# Substitutions in a nanobody against a Coprobacter sorting domain

The target is a T9SS type A sorting domain-containing protein from Coprobacter, possibly just one domain of it: MALGLISAFNSFFTSDTKIRYTLSEDVVNANLYIYNMQGTQIKNISGLSGGAGVITINGRELKAGMYIYTLIADGKEVDTKRMILTD

The starting binder is a nanobody (VHH): EVQLQASGGGFVQPGGSLRLSCAASGATGIPIYMGWFRQAPGKEREFVSAIVGSSGPTHYYADSVKGRFTISRDNSKNTVYLQMNSLRAEDTATYYCAWRLITSSGPAPLYWGQGTQVTVSS

This is the structural model for those sequences.
Amino acid sequence: MALGLISAFNSFFTSDTKIRYTLSEDVVNANLYIYNMQGTQIKNISGLSGGAGVITINGRELKAGMYIYTLIADGKEVDTKRMILTD
Amino acid sequence: EVQLQASGGGFVQPGGSLRLSCAASGATGIPIYMGWFRQAPGKEREFVSAIVGSSGPTHYYADSVKGRFTISRDNSKNTVYLQMNSLRAEDTATYYCAWRLITSSGPAPLYWGQGTQVTVSS
């Protein structure tokens, strides 16, 4: 199983965060978990499948601060990165 | 069940150094977060540093400690370290370590160790 990388960037006009991911096409199931720096799980976005995709997280759903996002594909961690949101 | 043992605290003069250790036992899974936090009396616990990710891990630091503190790990000992240099009075706090593991059921809840006291005083 080949595992892809994820990246994240802020939307220019909306304060939304877009998280771009690429997973190998062999991936059957993947989840994106988002945690605050205190370790609390904030979101679990399920049902991601192989190939490329973009996840949009509305800025109104997340307060300003640091977050850790973790992409898990078929039971394995693919990537884990820090995300910083500002007001 | 994971047990975390933090150690290495003590008394030190401003400008001095200490190295904290956090050893894990009973871990069943792959660590994806190994972090240090601190809490001074009467204050909220604050983030200090973390190693994040299992493959190709990234090291993070609070702005207040960048350039002075270094986080590292020794996987053969299931241990994460915090090297604290150029210590200041404001670094005085109880330091806690926290880990998150990936298990067969997905990410586990964050597990916390007991604290170790760091006192920086002239």

The site spans target strand residues, including Tyr35, Ile68, Ile72, Glu77, Thr80 and Arg82, and a loop containing Met37, Gln38 and Gly39. The nanobody meets it with its three CDR loops and part of its framework. Numbering is sequential along each chain and follows no antibody scheme.

All structures and outcomes here come from computation, and none has been measured. Each mutant makes one substitution in the current lead, the best design so far, and replaces it only if predicted to be better.

## Arginine 100 to lysine

Is changing arginine 100 to lysine, in the binder's CDR3, worthwhile?

Result: Not for binding, where no change is expected. Both residues hydrogen-bond to the backbone of target Gly39, but only arginine packs against target Tyr35. Elsewhere, binder Tyr33 gains packing on the target loop while framework Phe37 and Phe47 lose contact with target Met37. These changes may offset each other. Arg100 stays.

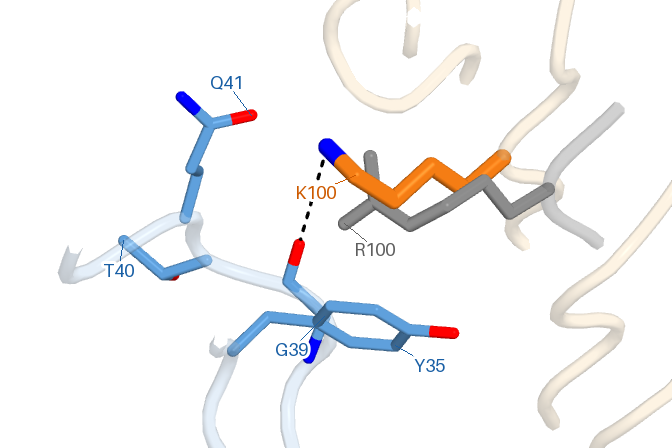
Arginine 100 to lysine near target Tyr35 and Gly39, with the old side chain gray, the new one orange and target residues blue. In every panel, a dashed line is a polar contact in that particular model; a bond that most other predictions lack is treated as absent in the text.

## Valine 52 to isoleucine

Should we worry that valine 52 to isoleucine, in CDR2, might wreck binding?

Result: No, it is predicted to leave binding alone. Both branched, nonpolar side chains rest against target Ile68 and Thr80. The extra carbon finds no new partner, and the starting design remains the current lead.

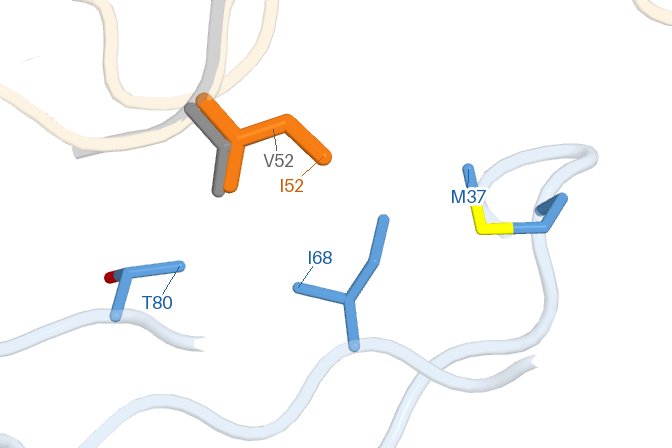
Valine 52 to isoleucine, with target Met37, Ile68 and Thr80.

## Threonine 58 to aspartate

Which binds more tightly, the current lead or a mutant changing threonine 58 to aspartate in CDR2?

Result: The mutant is predicted to, and it becomes the current lead. Thr58 has no steady target contact, whereas Asp58 brushes target Arg82. A negative charge near that arginine and the adjacent Lys81 plausibly helps, although no salt bridge appears in this model. Binder Ile32 also gains packing on target Thr70 and Thr80, so some benefit may be indirect.

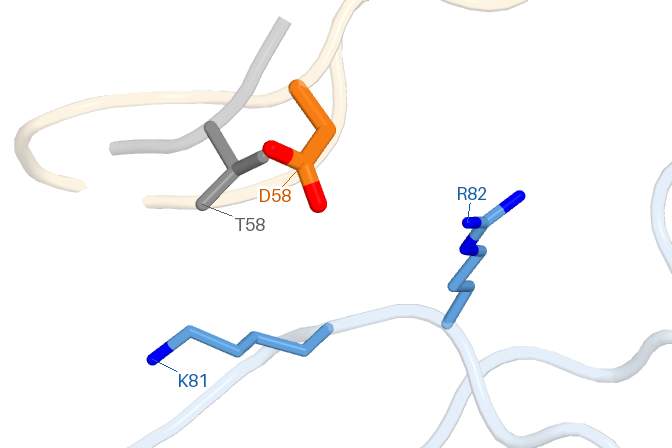
Threonine 58 to aspartate, with target Lys81 and Arg82.

## Tyrosine 33 to phenylalanine

Does tyrosine 33 to phenylalanine, in the binder's CDR1, leave binding better or worse?

Result: Better, by prediction, and Phe33 is carried forward. The tyrosine hydrogen-bonds to the backbone of target Met37 and packs against Gly39 and Ile68. Phenylalanine, lacking the hydroxyl, only grazes Ile68, so its own contacts do not explain the gain. Binder Asp58 now forms a salt bridge with target Lys81, which may contribute. Losing a hydrogen bond need not make a design worse.

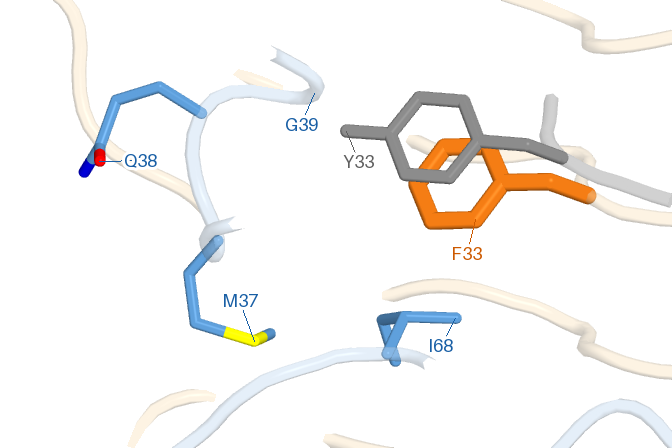
Tyrosine 33 to phenylalanine, with target Met37, Gln38, Gly39 and Ile68.

## Glycine 53 to histidine

Consider glycine 53 to histidine in CDR2. Does it raise, lower or preserve binding?

Result: It lowers predicted binding, so Gly53 stays. Glycine lightly touches target Glu77 and Thr80. Histidine packs against and hydrogen-bonds to Glu77, and its backbone bonds to that of Thr80. Binder Ser54 and Ser55 find new partners too, but Ser54 loses a hydrogen bond to Glu77 and Ile32 leaves target Thr70. Accommodating a side chain here may cost more than the new bonds repay.

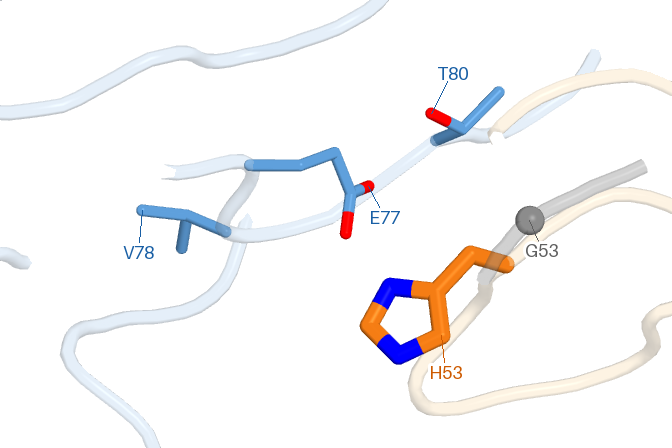
Glycine 53 to histidine, with target Glu77, Val78 and Thr80.

## Isoleucine 32 to threonine

Would isoleucine 32 to threonine, in CDR1, be worth making?

Result: Probably not, as binding is predicted to fall sharply. Ile32 lies against target Thr70 and Glu77, while threonine keeps only the Glu77 contact. The smaller, more polar residue probably covers this strand surface less well. The current lead keeps Ile32.

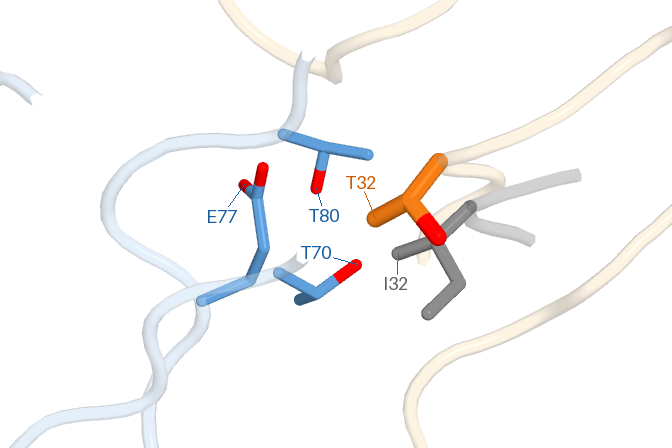
Isoleucine 32 to threonine, with target Thr70, Glu77 and Thr80.

## Valine 52 to histidine

Is there reason to fear that valine 52 to histidine, in CDR2, will spoil binding?

Result: No, it is expected to enhance binding, and this mutant becomes the current lead. Valine packs against target Ile68, Thr80 and Lys81. Histidine keeps Ile68 and reaches Met37, both packing against it and hydrogen-bonding to its backbone.

The nanobody shifts on the target: binder Phe33 settles against target Gln38 and Gly39, and binder Phe47 moves from Met37 to Gln38. The Asp58 salt bridge to target Lys81 and the Ile32 contact with target Thr70 are lost. A ring that can both pack and hydrogen-bond seems to anchor the target loop in a way valine cannot.

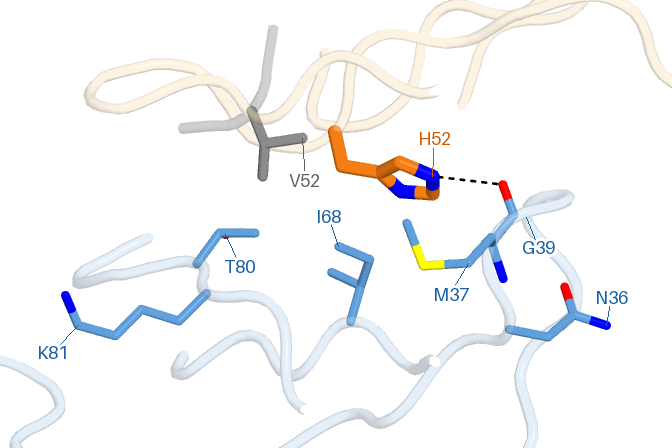
Valine 52 to histidine, with target Met37, Gly39, Ile68, Thr80 and Lys81.

## Isoleucine 102 to valine

Compare the current lead with a mutant changing isoleucine 102 to valine in CDR3. Which holds the target more tightly?

Result: The current lead does, according to the prediction. Ile102 spans target Ile72 and Glu77, but valine, one carbon shorter, reaches only Ile72. That lost reach is the likely cost.

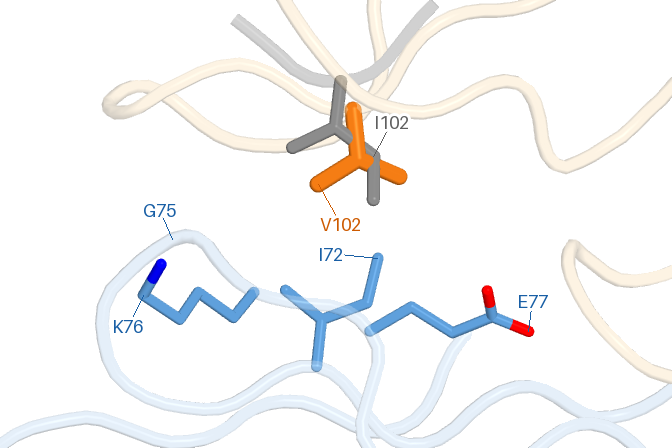
Isoleucine 102 to valine, with target Ile72 and Glu77.

## Proline 109 to glutamate

Is binding better or worse after changing proline 109 to glutamate in CDR3?

Result: Worse in the model, so Pro109 stays. Neither residue makes steady contact with the target, leaving the loss unexplained by contacts. Proline restricts the backbone and may help hold CDR3 in shape.

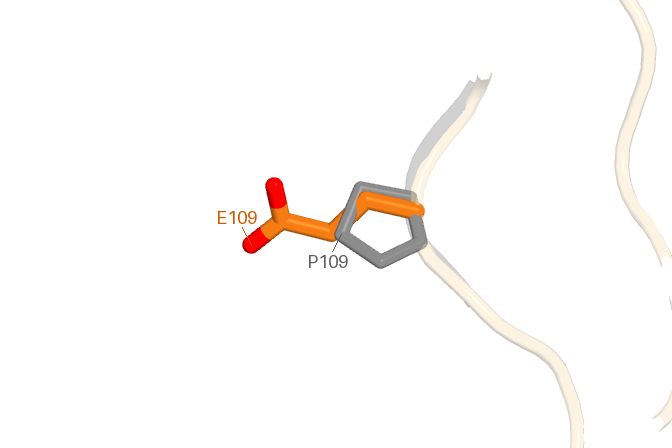
Proline 109 to glutamate, with no target residue close enough to draw.

## Serine 104 to tyrosine

Take serine 104 to tyrosine, in CDR3. Does binding rise, fall or hold?

Result: It is predicted to hold. Neither serine nor the much larger tyrosine engages the target steadily, so the ring apparently has room but nothing to grip. The current lead is unchanged.

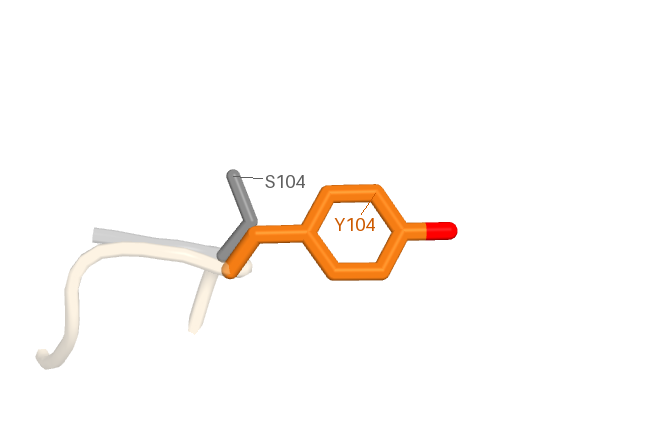
Serine 104 to tyrosine, with no target residue near enough to show.

## Leucine 110 to glutamate

Does leucine 110 to glutamate, in CDR3, pay off?

Result: Probably not; a large drop in binding is predicted, and Leu110 stays. The leucine touches target Gly39 in the starting design, but by now it has no steady contact, and neither does glutamate. The changes lie elsewhere. Binder Arg100 leaves target Tyr35, and binder Ile32 and Ile102 leave target Glu77, though CDR1 picks up other contacts. Leucine may support the loop arrangement in a way a charged side chain cannot.

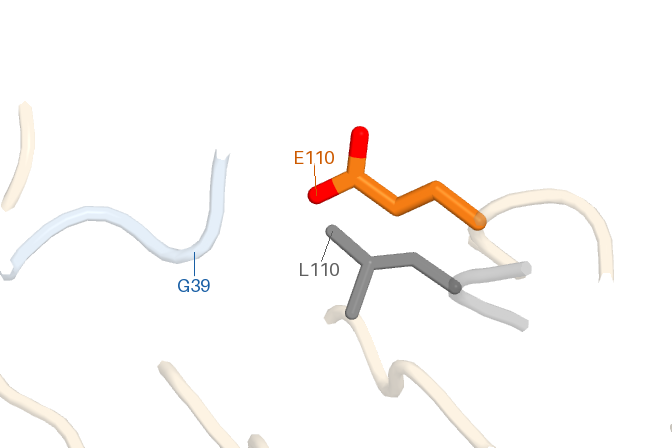
Leucine 110 to glutamate, with target Gly39.

## Glycine 29 to serine

Should we be concerned that glycine 29 to serine, in CDR1, could damage binding?

Result: Yes, binding is predicted to worsen, and Gly29 is kept. Contacts offer no explanation, since neither residue touches the target steadily. Glycine may allow a backbone shape that serine adopts less easily.

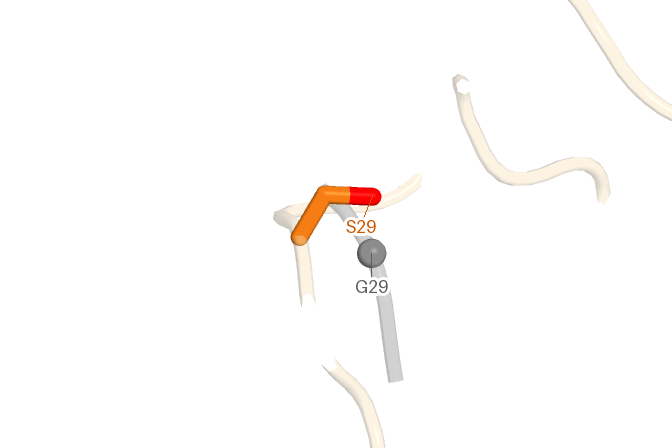
Glycine 29 to serine, with no target residue close enough to appear.

## Glycine 53 to arginine

Between the current lead and a mutant changing glycine 53 to arginine in CDR2, which is the tighter binder?

Result: The current lead, by a wide predicted margin. Arginine might seem a natural partner for target Glu77, yet like glycine it only skims Glu77 and Thr80. Meanwhile binder Ser54 loses its hydrogen bonds to Glu77, and Ile102 loses its packing there. Histidine also disturbs Ser54, which suggests that bulk at position 53 upsets its neighbor's hold.

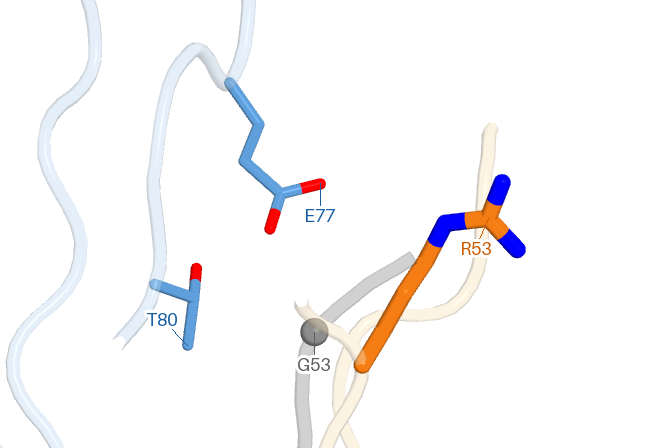
Glycine 53 to arginine, with target Glu77 and Thr80.

## Phenylalanine 33 to tryptophan

Does the binder fare better or worse with phenylalanine 33 to tryptophan in CDR1?

Result: Far worse in predicted binding, so Phe33 stays. Phenylalanine rests against target Gln38 and Gly39, whereas tryptophan makes only glancing contact with Met37 and Ile68. Binder His52 loses both its hydrogen bond and its packing with target Met37. The larger ring probably does not fit the arrangement that Phe33 and His52 share.

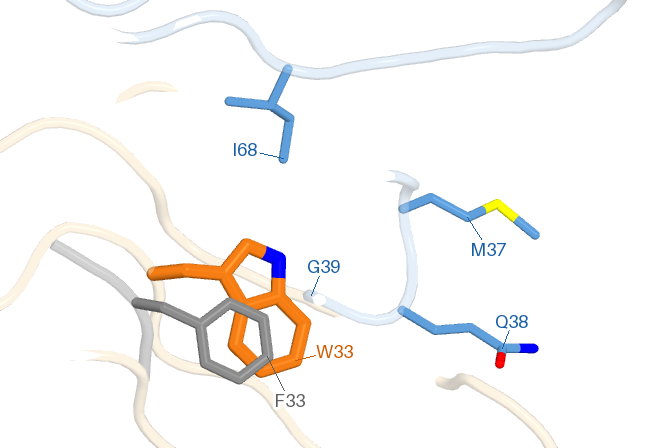
Phenylalanine 33 to tryptophan, with target Met37, Gln38, Gly39 and Ile68.

## Histidine 52 to isoleucine

Consider histidine 52 to isoleucine in CDR2. Does it strengthen, weaken or preserve binding?

Result: It greatly weakens predicted binding, and His52 is retained. Isoleucine packs against target Ile68 and Thr80, as it did earlier, but gives up Met37, and its side chain cannot hydrogen-bond. The nanobody shifts, and binder Phe33 comes away from target Gln38 and Gly39. Isoleucine can stand in for valine, but apparently cannot supply histidine's anchor on the loop.

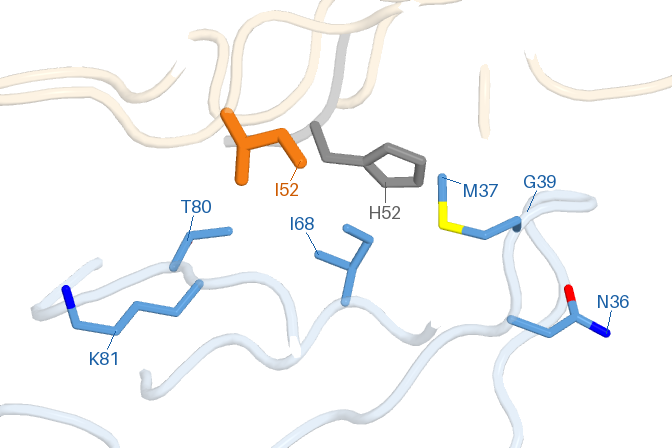
Histidine 52 to isoleucine, with target Met37, Gly39, Ile68 and Thr80.

## Phenylalanine 33 to threonine

Is phenylalanine 33 to threonine, in the binder's CDR1, a useful substitution?

Result: Probably not, with binding expected to fall steeply. Threonine gives up the packing on target Gln38 and Gly39 and makes no steady contact. Binder His52 again loses target Met37, and the salt bridge that Asp58 makes with target Arg82 in the current lead disappears. Threonine seems too small to fill the space, so Phe33 stays.

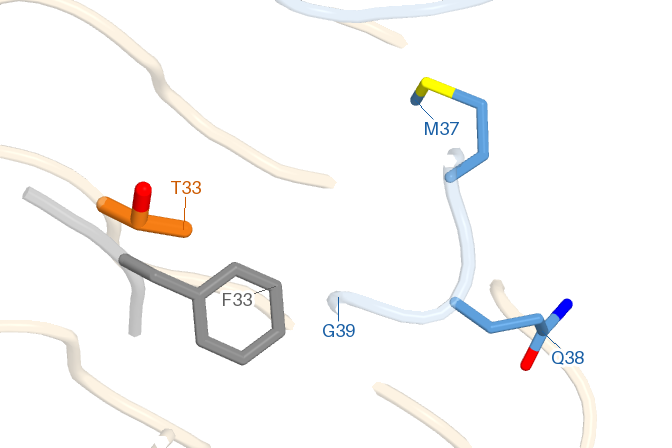
Phenylalanine 33 to threonine, with target Met37, Gln38 and Gly39.

## What this target wants from a binder

The best design overall combines threonine 58 to aspartate, tyrosine 33 to phenylalanine and valine 52 to histidine: EVQLQASGGGFVQPGGSLRLSCAASGATGIPIFMGWFRQAPGKEREFVSAIHGSSGPDHYYADSVKGRFTISRDNSKNTVYLQMNSLRAEDTATYYCAWRLITSSGPAPLYWGQGTQVTVSS

It is predicted to bind far better than the start, with moderate confidence in the modelled interface.

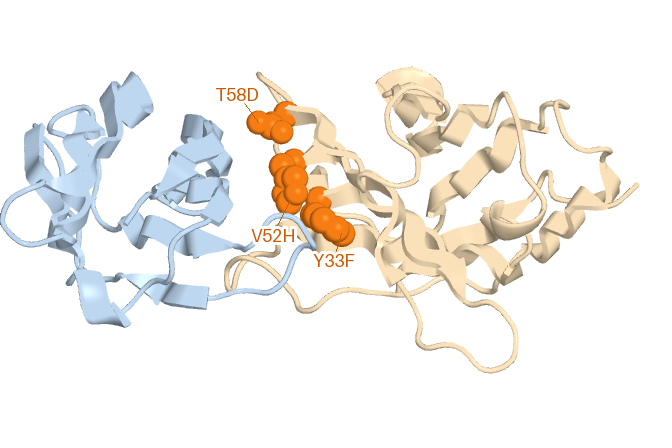
The final complex, with the target pale blue, the binder pale orange and side chains that differ from the start as orange spheres.

The predictions favor a close hold on the target's Met37–Gly39 loop. Binder position 52 does best with histidine, which packs and also bonds to the Met37 backbone. Position 33 prefers a plain phenyl ring over tyrosine, tryptophan or threonine. Binder Phe47, Tyr60 and Arg100 complete this hold, with lysine tolerated at 100 in the starting design.

On the target's strands, the predictions favor a negative charge at binder position 58, facing Arg82. They also favor isoleucine over the smaller residues tried at binder positions 32 and 102, which pack against target Glu77 and, for 102, Ile72. Glycine at 53 appears to let binder Ser54 keep its hydrogen bonds to Glu77.

They argue against bulk at binder position 53, glutamate in place of Pro109 or Leu110, and serine in place of Gly29. Even residues with little or no target contact can matter, probably by shaping the loops that carry the interface.